Designing a minibinder against a retrotransposon gag family protein

A protein surface that mixes positive charge with nonpolar patches poses an awkward chemical problem. Burying nonpolar groups favors association, but taking water away from a charged group is costly unless the binder supplies a partner for it. The site considered here, on a retrotransposon gag family protein, is a largely helical surface where several arginines lie alongside a tryptophan and some small residues.

The target sequence is: MEEWIRTFDKLLNAVNCPADQRVSSAVYYLTKAADNWWSTAGPDLLQNPDFGWEEFKEELRGQFYTERIKGIKCEEFLRLKQKGATVQDYYDQYVELMRFAQDIVPDEASKARRFVRGLDWNVRGAIAPFMCTTLKEAYDRAS

The starting binder, a helical minibinder of 78 residues, is: MSEEMERLLAAARRYYEVAERSPGDSPAFLAAEDELLLEQARVVASGAADDPEFRRLFEFVDGRMNEVNDEFDRKLLQ

All structures and outcomes here are computed, so each statement about binding reflects a prediction and not a measurement.

The starting binder meets the target with its second and third helices. It forms salt bridges to target R113, R114, R117 and R124, and lays other side chains against target L78, W121, G125 and P129. Each design is made from the current lead, initially this binder, and compared with it. Substitutions are always in the binder.

The first design combines G24->W and L30->W. G24 lies in a loop with no steady target contact, while L30, in helix 2, rests against target R113. Predicted binding is weaker. W24 reaches target I104 and W30 stays against R113, so the contacts offer no clear explanation. Losing a flexible glycine may strain the loop, but the two substitutions cannot be judged separately.

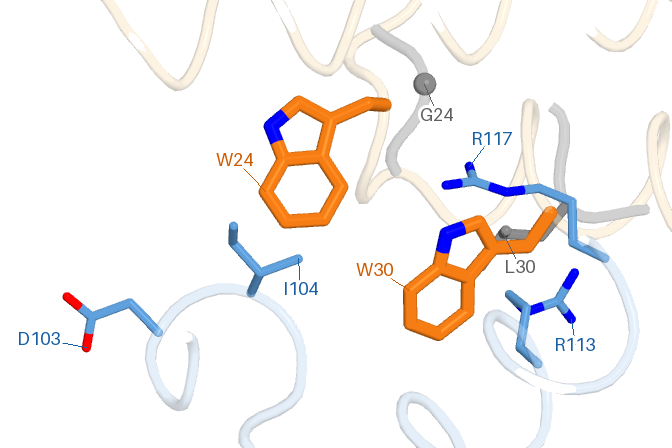
L30->W and G24->W near target I104, R113 and R117, with old side chains in gray, new ones in orange and target residues in blue. The close-ups each come from a single predicted structure, whose polar contacts are dashed; the text counts only contacts that most of the models share.

E33->W replaces a helix 2 glutamate that forms salt bridges with target R113 and R117. This is predicted to impair binding greatly. The tryptophan lies against target R117 and R124, and neighboring binder D34 loses its own bridge to R113. An indole can stack on an arginine but cannot balance its charge, which probably matters more here.

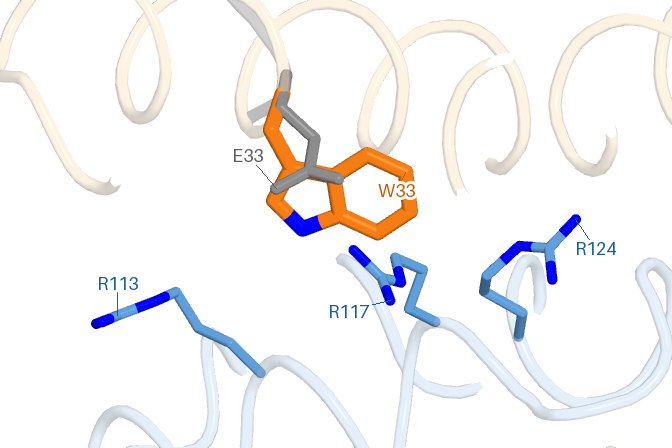
E33->W with target R113, R117 and R124.

The next design pairs E59->S with D73->M in helix 3. E59 only grazes target W121, whereas D73 touches target L78 and forms a salt bridge with R114. Predicted binding weakens. The binder adopts a different pose, with M73 against target R124 and A128 and S59 making no steady contact. The lost bridge may have helped to set the orientation, although either substitution could contribute.

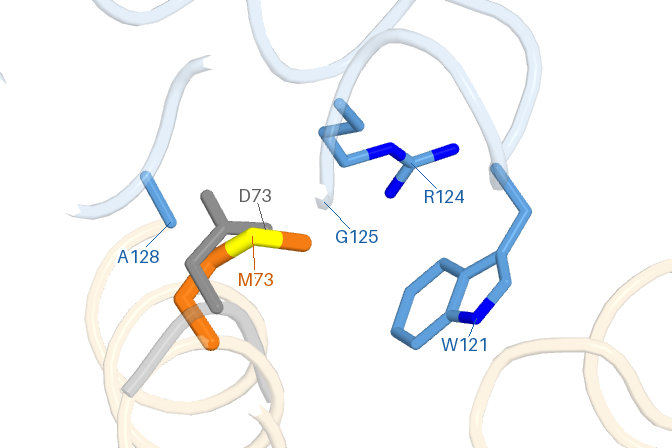
D73->M near target W121, R124, G125 and A128, with the old binder superimposed on the new pose.

L77->H alters the end of helix 3, where the leucine lies against target E75 and L78. The substitution is predicted to impair binding. Histidine keeps the contact with L78 but loses E75, and its polar ring is probably a poorer match for this patch than a branched hydrocarbon.

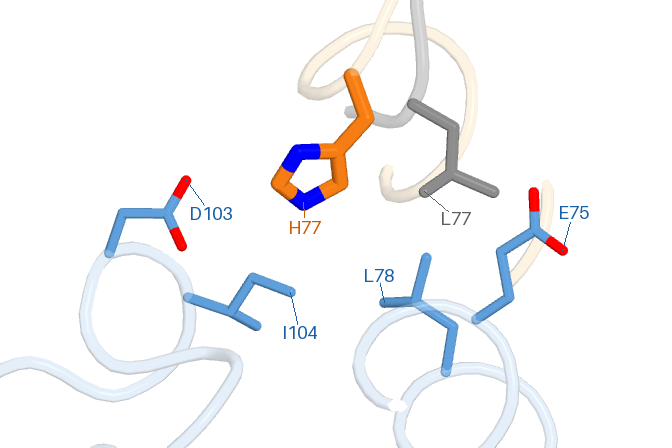
L77->H with target E75, L78, D103 and I104.

F58->A removes a helix 3 aromatic ring that touches target W121. Predicted binding is stronger, and this design becomes the current lead. Alanine still touches W121, binder D62 now joins it, and binder N66 reaches target K81. Some contacts disappear, including binder R55 with W121 and binder L38 with target P129. A plausible reading is that the phenyl ring crowds the tryptophan, and a methyl group lets the helix settle around it.

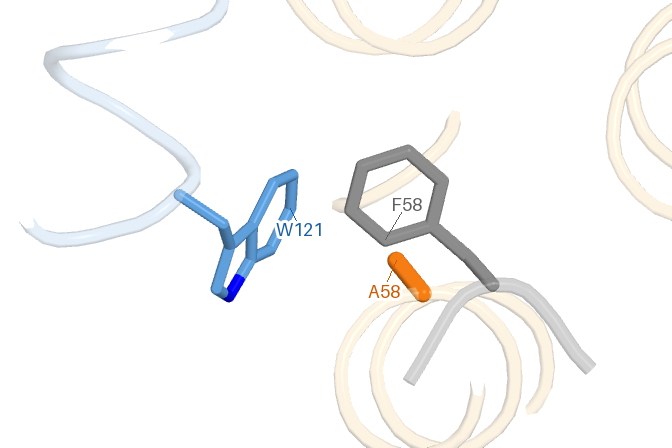
F58->A beside target W121.

In the new lead, D34 of helix 2 forms a salt bridge with target R113. D34->E keeps the charge and adds a methylene group, and predicted binding is weaker. E34 touches target M131 instead of pairing with R113, and binder E33 also loses its bridge to that arginine. The arrangement seems to depend on side-chain length as well as charge.

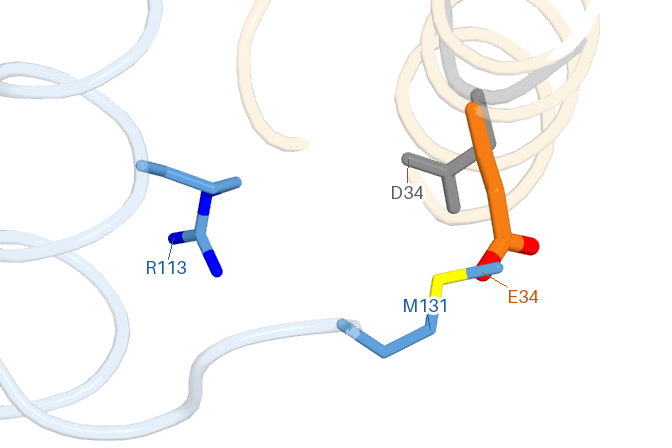
D34->E with target R113 and M131.

L37->K changes a helix 2 leucine that leans on target R124. Predicted binding is much weaker. Lysine still touches R124, but binder E59 loses target W121 and binder N66 loses K81. The likely cost is that of placing a positive charge against an arginine, at a spot previously covered by hydrocarbon.

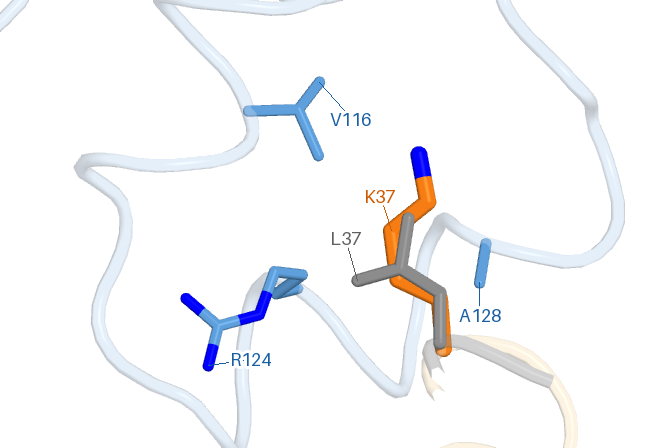
L37->K with target V116, R124 and A128.

V44->I and L76->A are made together. V44, in helix 2, sits against target W121, N122 and G125, while L76 in helix 3 has no steady target contact in the current lead. The pair is predicted to impair binding severely. I44 keeps the same neighbors and A76 makes no steady contact, but binder Q40 loses a hydrogen bond to target R124. The larger isoleucine may push helix 2 out of place, though an effect of A76 cannot be excluded.

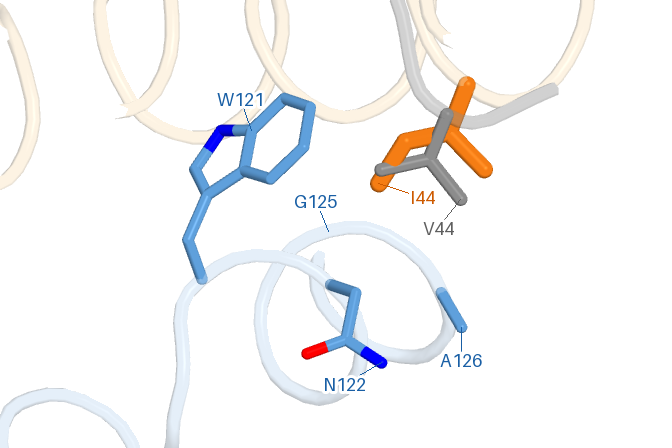
V44->I with target W121, N122, G125 and A126.

E33->D and E59->D each shorten an acidic side chain. E33 bridges target R113 and R117, and E59 now rests on target W121. Predicted binding is weaker. D33 retains R113 but loses R117, D59 has no steady contact, and binder D70 loses a salt bridge to target K81. Aspartate may be too short to span the arginines, although this design alone cannot assign the loss.

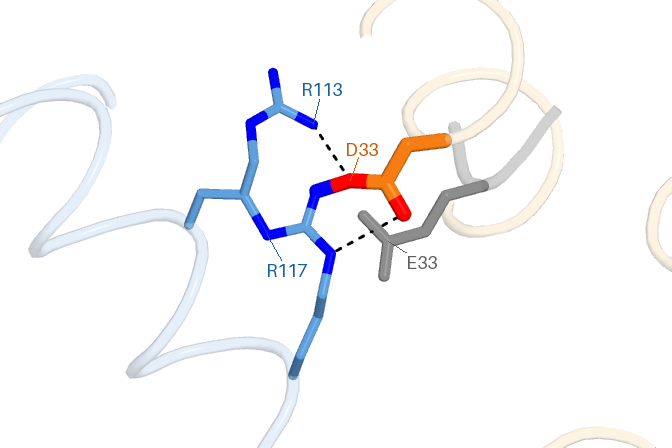
E33->D with target R113 and R117.

A41->V enlarges a helix 2 residue that fits against target G125 and P129. Predicted binding falls sharply, and the binder can no longer be placed on the target with confidence. Because glycine has no side chain, alanine here approaches the target backbone closely. There is probably no room for a branched replacement.

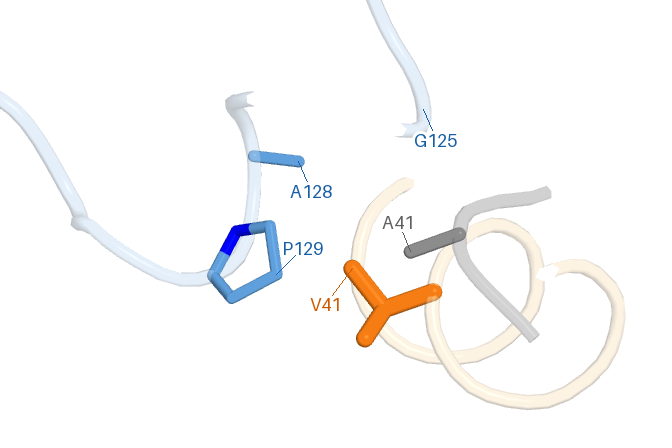
A41->V with target G125, A128 and P129.

D25->F replaces a loop aspartate that forms a salt bridge with target R117 in the current lead. The result is far weaker predicted binding. Phenylalanine finds no steady partner, and contacts around target W121 rearrange. The substitution apparently gives up a useful charge pair and leaves a nonpolar ring with nothing on the target to cover.

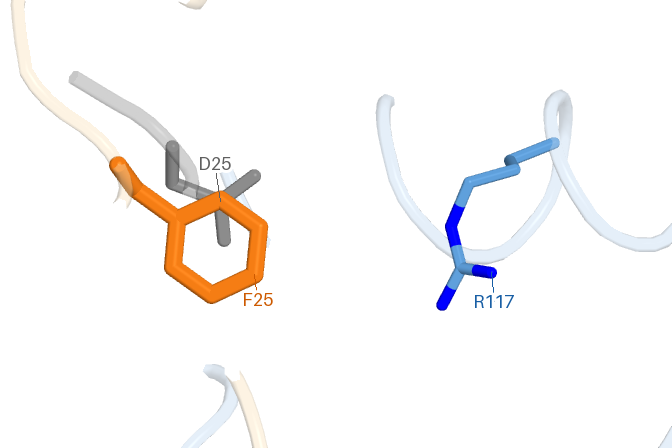
D25->F near target R117.

E59->F is combined with D73->M. E59 touches target W121, while D73 contacts L78 and pairs with R114. These substitutions are predicted to impair binding. The pose changes, bringing M73 onto W121 and leaving F59 just brushing target R113. Both designs containing M73 reorient, which suggests that D73 is an anchor, but both also alter position 59.

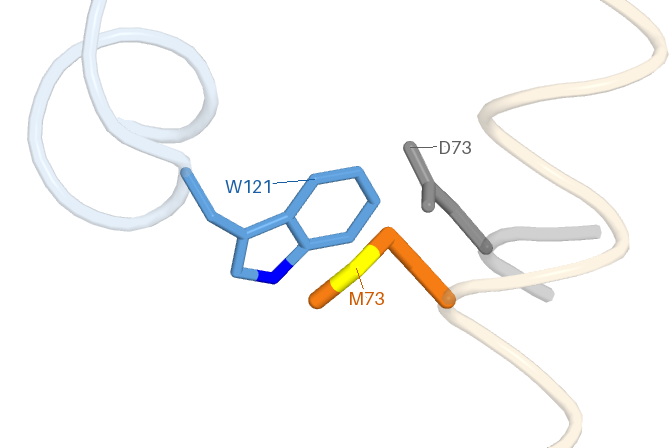
D73->M near target W121, with the old binder superimposed on the new pose.

L76->R puts a positive charge near the end of helix 3, where the leucine has no steady target contact. Predicted binding weakens. The arginine reaches target I104 but also comes close to R114, and the bridge from binder D70 to target K81 is lost. Repulsion between like charges probably outweighs the added contact.

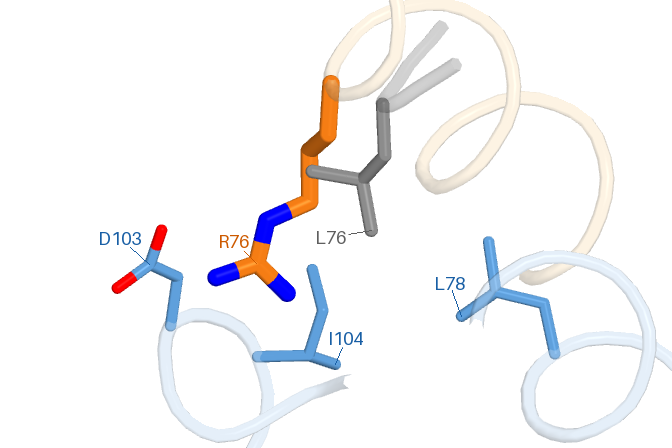
L76->R with target L78, D103 and I104.

The next design combines L37->F and N66->H. L37 touches target R124, and N66, in helix 3, touches target K81. The pair is predicted to improve binding, and both substitutions pass into the current lead. F37 spreads across target V116, R117 and R124, H66 stays against K81, and binder M65 gains a contact with R124. A flat, uncharged ring suits the valine and the hydrocarbon stems of the arginines. This is an attractive explanation, but the histidine may share the credit.

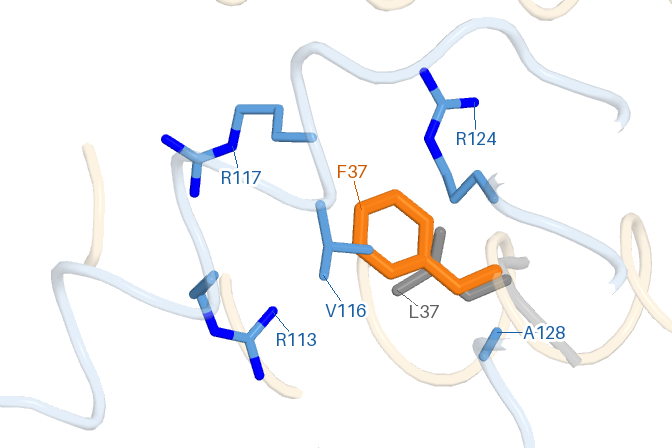
L37->F with target R113, V116, R117, R124 and A128.

D62->I and N69->D both alter helix 3. D62 touches target W121 and forms a salt bridge with R124, while N69 lies against R117. Predicted binding is much weaker, and no reliable pose emerges. Removing the charge partner of R124 is a plausible cause, but the new aspartate at 69 may also disturb this already acidic face of the binder.

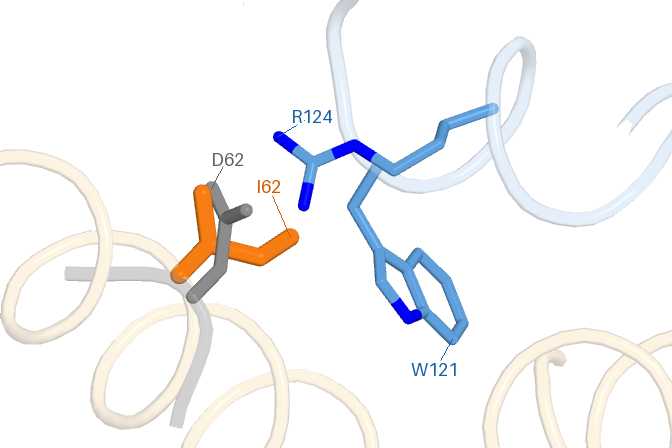
D62->I with target W121 and R124.

E59->D is now made alone, shortening the glutamate that rests on target W121. Predicted binding is essentially unchanged, and the current lead keeps E59. The aspartate forms a hydrogen bond with W121, perhaps compensating for the lost packing. This tolerance points to E33->D as the likelier culprit in the earlier pair, although the lead has changed since then.

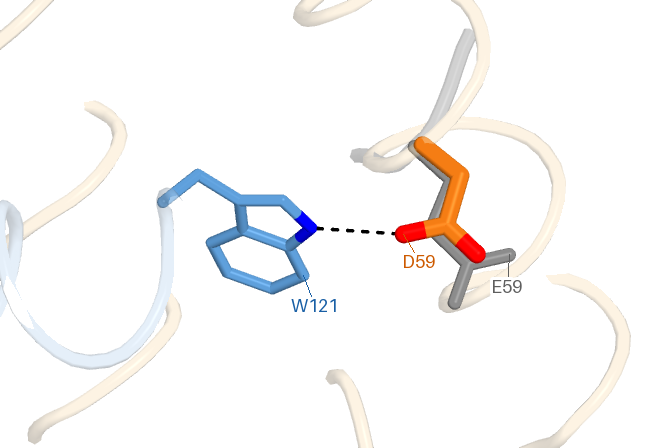
E59->D beside target W121.

F37->P replaces the ring that covers target V116, R117 and R124. It is predicted to impair binding greatly. Proline touches only target R124 and A128, while binder D25, Q40 and V44 lose their contacts with target R117, R124 and W121, respectively. Proline lacks the amide hydrogen that a helix needs, so it probably distorts helix 2 as well as covering less surface.

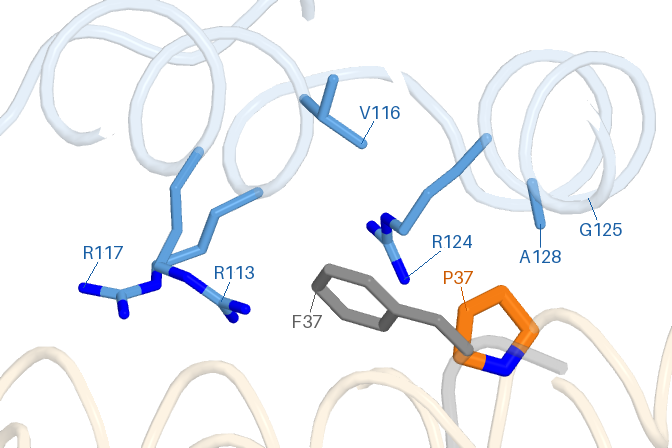
F37->P with target R113, V116, R117, R124, G125 and A128.

Q40->W changes the helix 2 glutamine that forms a hydrogen bond with target R124. Predicted binding is weaker. The new ring lies against target W121, while binder V44 loses target N122 and binder N69 loses R117. Aromatic contact apparently does not repay the lost hydrogen bond, and the added bulk may displace its neighbors.

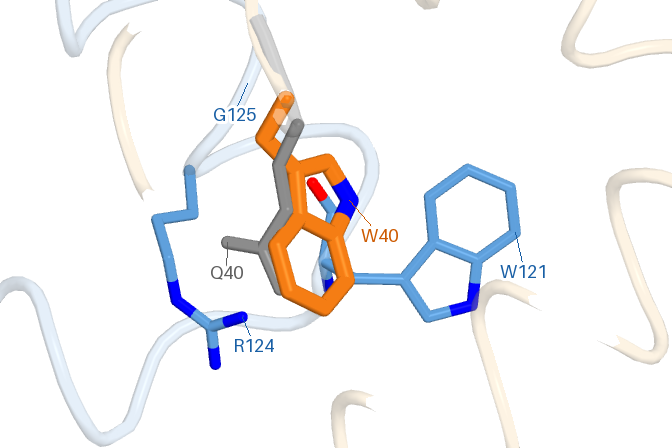
Q40->W with target W121, R124 and G125.

The best design overall carries L37->F, F58->A and N66->H. Its interface is modelled with confidence, and its predicted binding is much stronger than that of the starting binder.

Its sequence is: MSEEMERLLAAARRYYEVAERSPGDSPAFLAAEDELFLEQARVVASGAADDPEFRRLAEFVDGRMHEVNDEFDRKLLQ

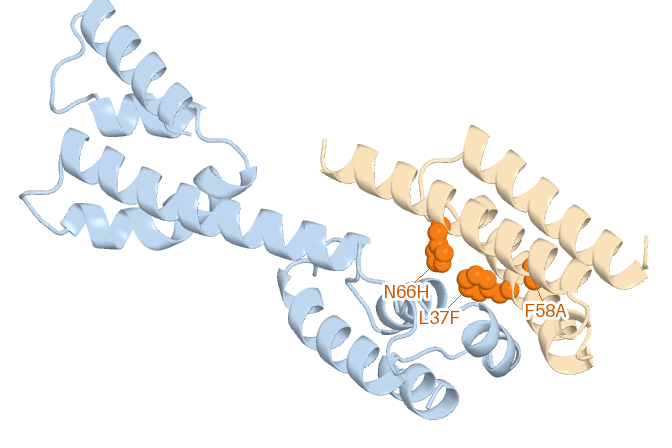
The final complex, with the target in pale blue, the binder in pale orange and the side chains that differ from the start as orange spheres.

For this target, the predictions favor a binder that surrounds closely fitted nonpolar contacts with well-placed acidic groups. Binder D25, E33 and D34 pair with target R113 and R117, and length appears to matter at 33 and 34. Binder D62, D70 and D73 pair with target R124, K81 and R114, respectively, although their individual contributions are not isolated. Binder Q40 adds a hydrogen bond to target R124.

Among the uncharged positions, the predictions favor phenylalanine at binder 37, tested together with histidine at 66, and leucine at 77 against target L78. Small side chains suit the surface around target W121 and G125, with alanine at binder 41 and 58 and probably nothing larger than valine at 44. Binder position 59 accepts either acidic residue. The changes to avoid are positive charge near the target's arginines, proline within helix 2, extra bulk where the helices approach closely, and aromatic rings in place of salt bridges or hydrogen bonds.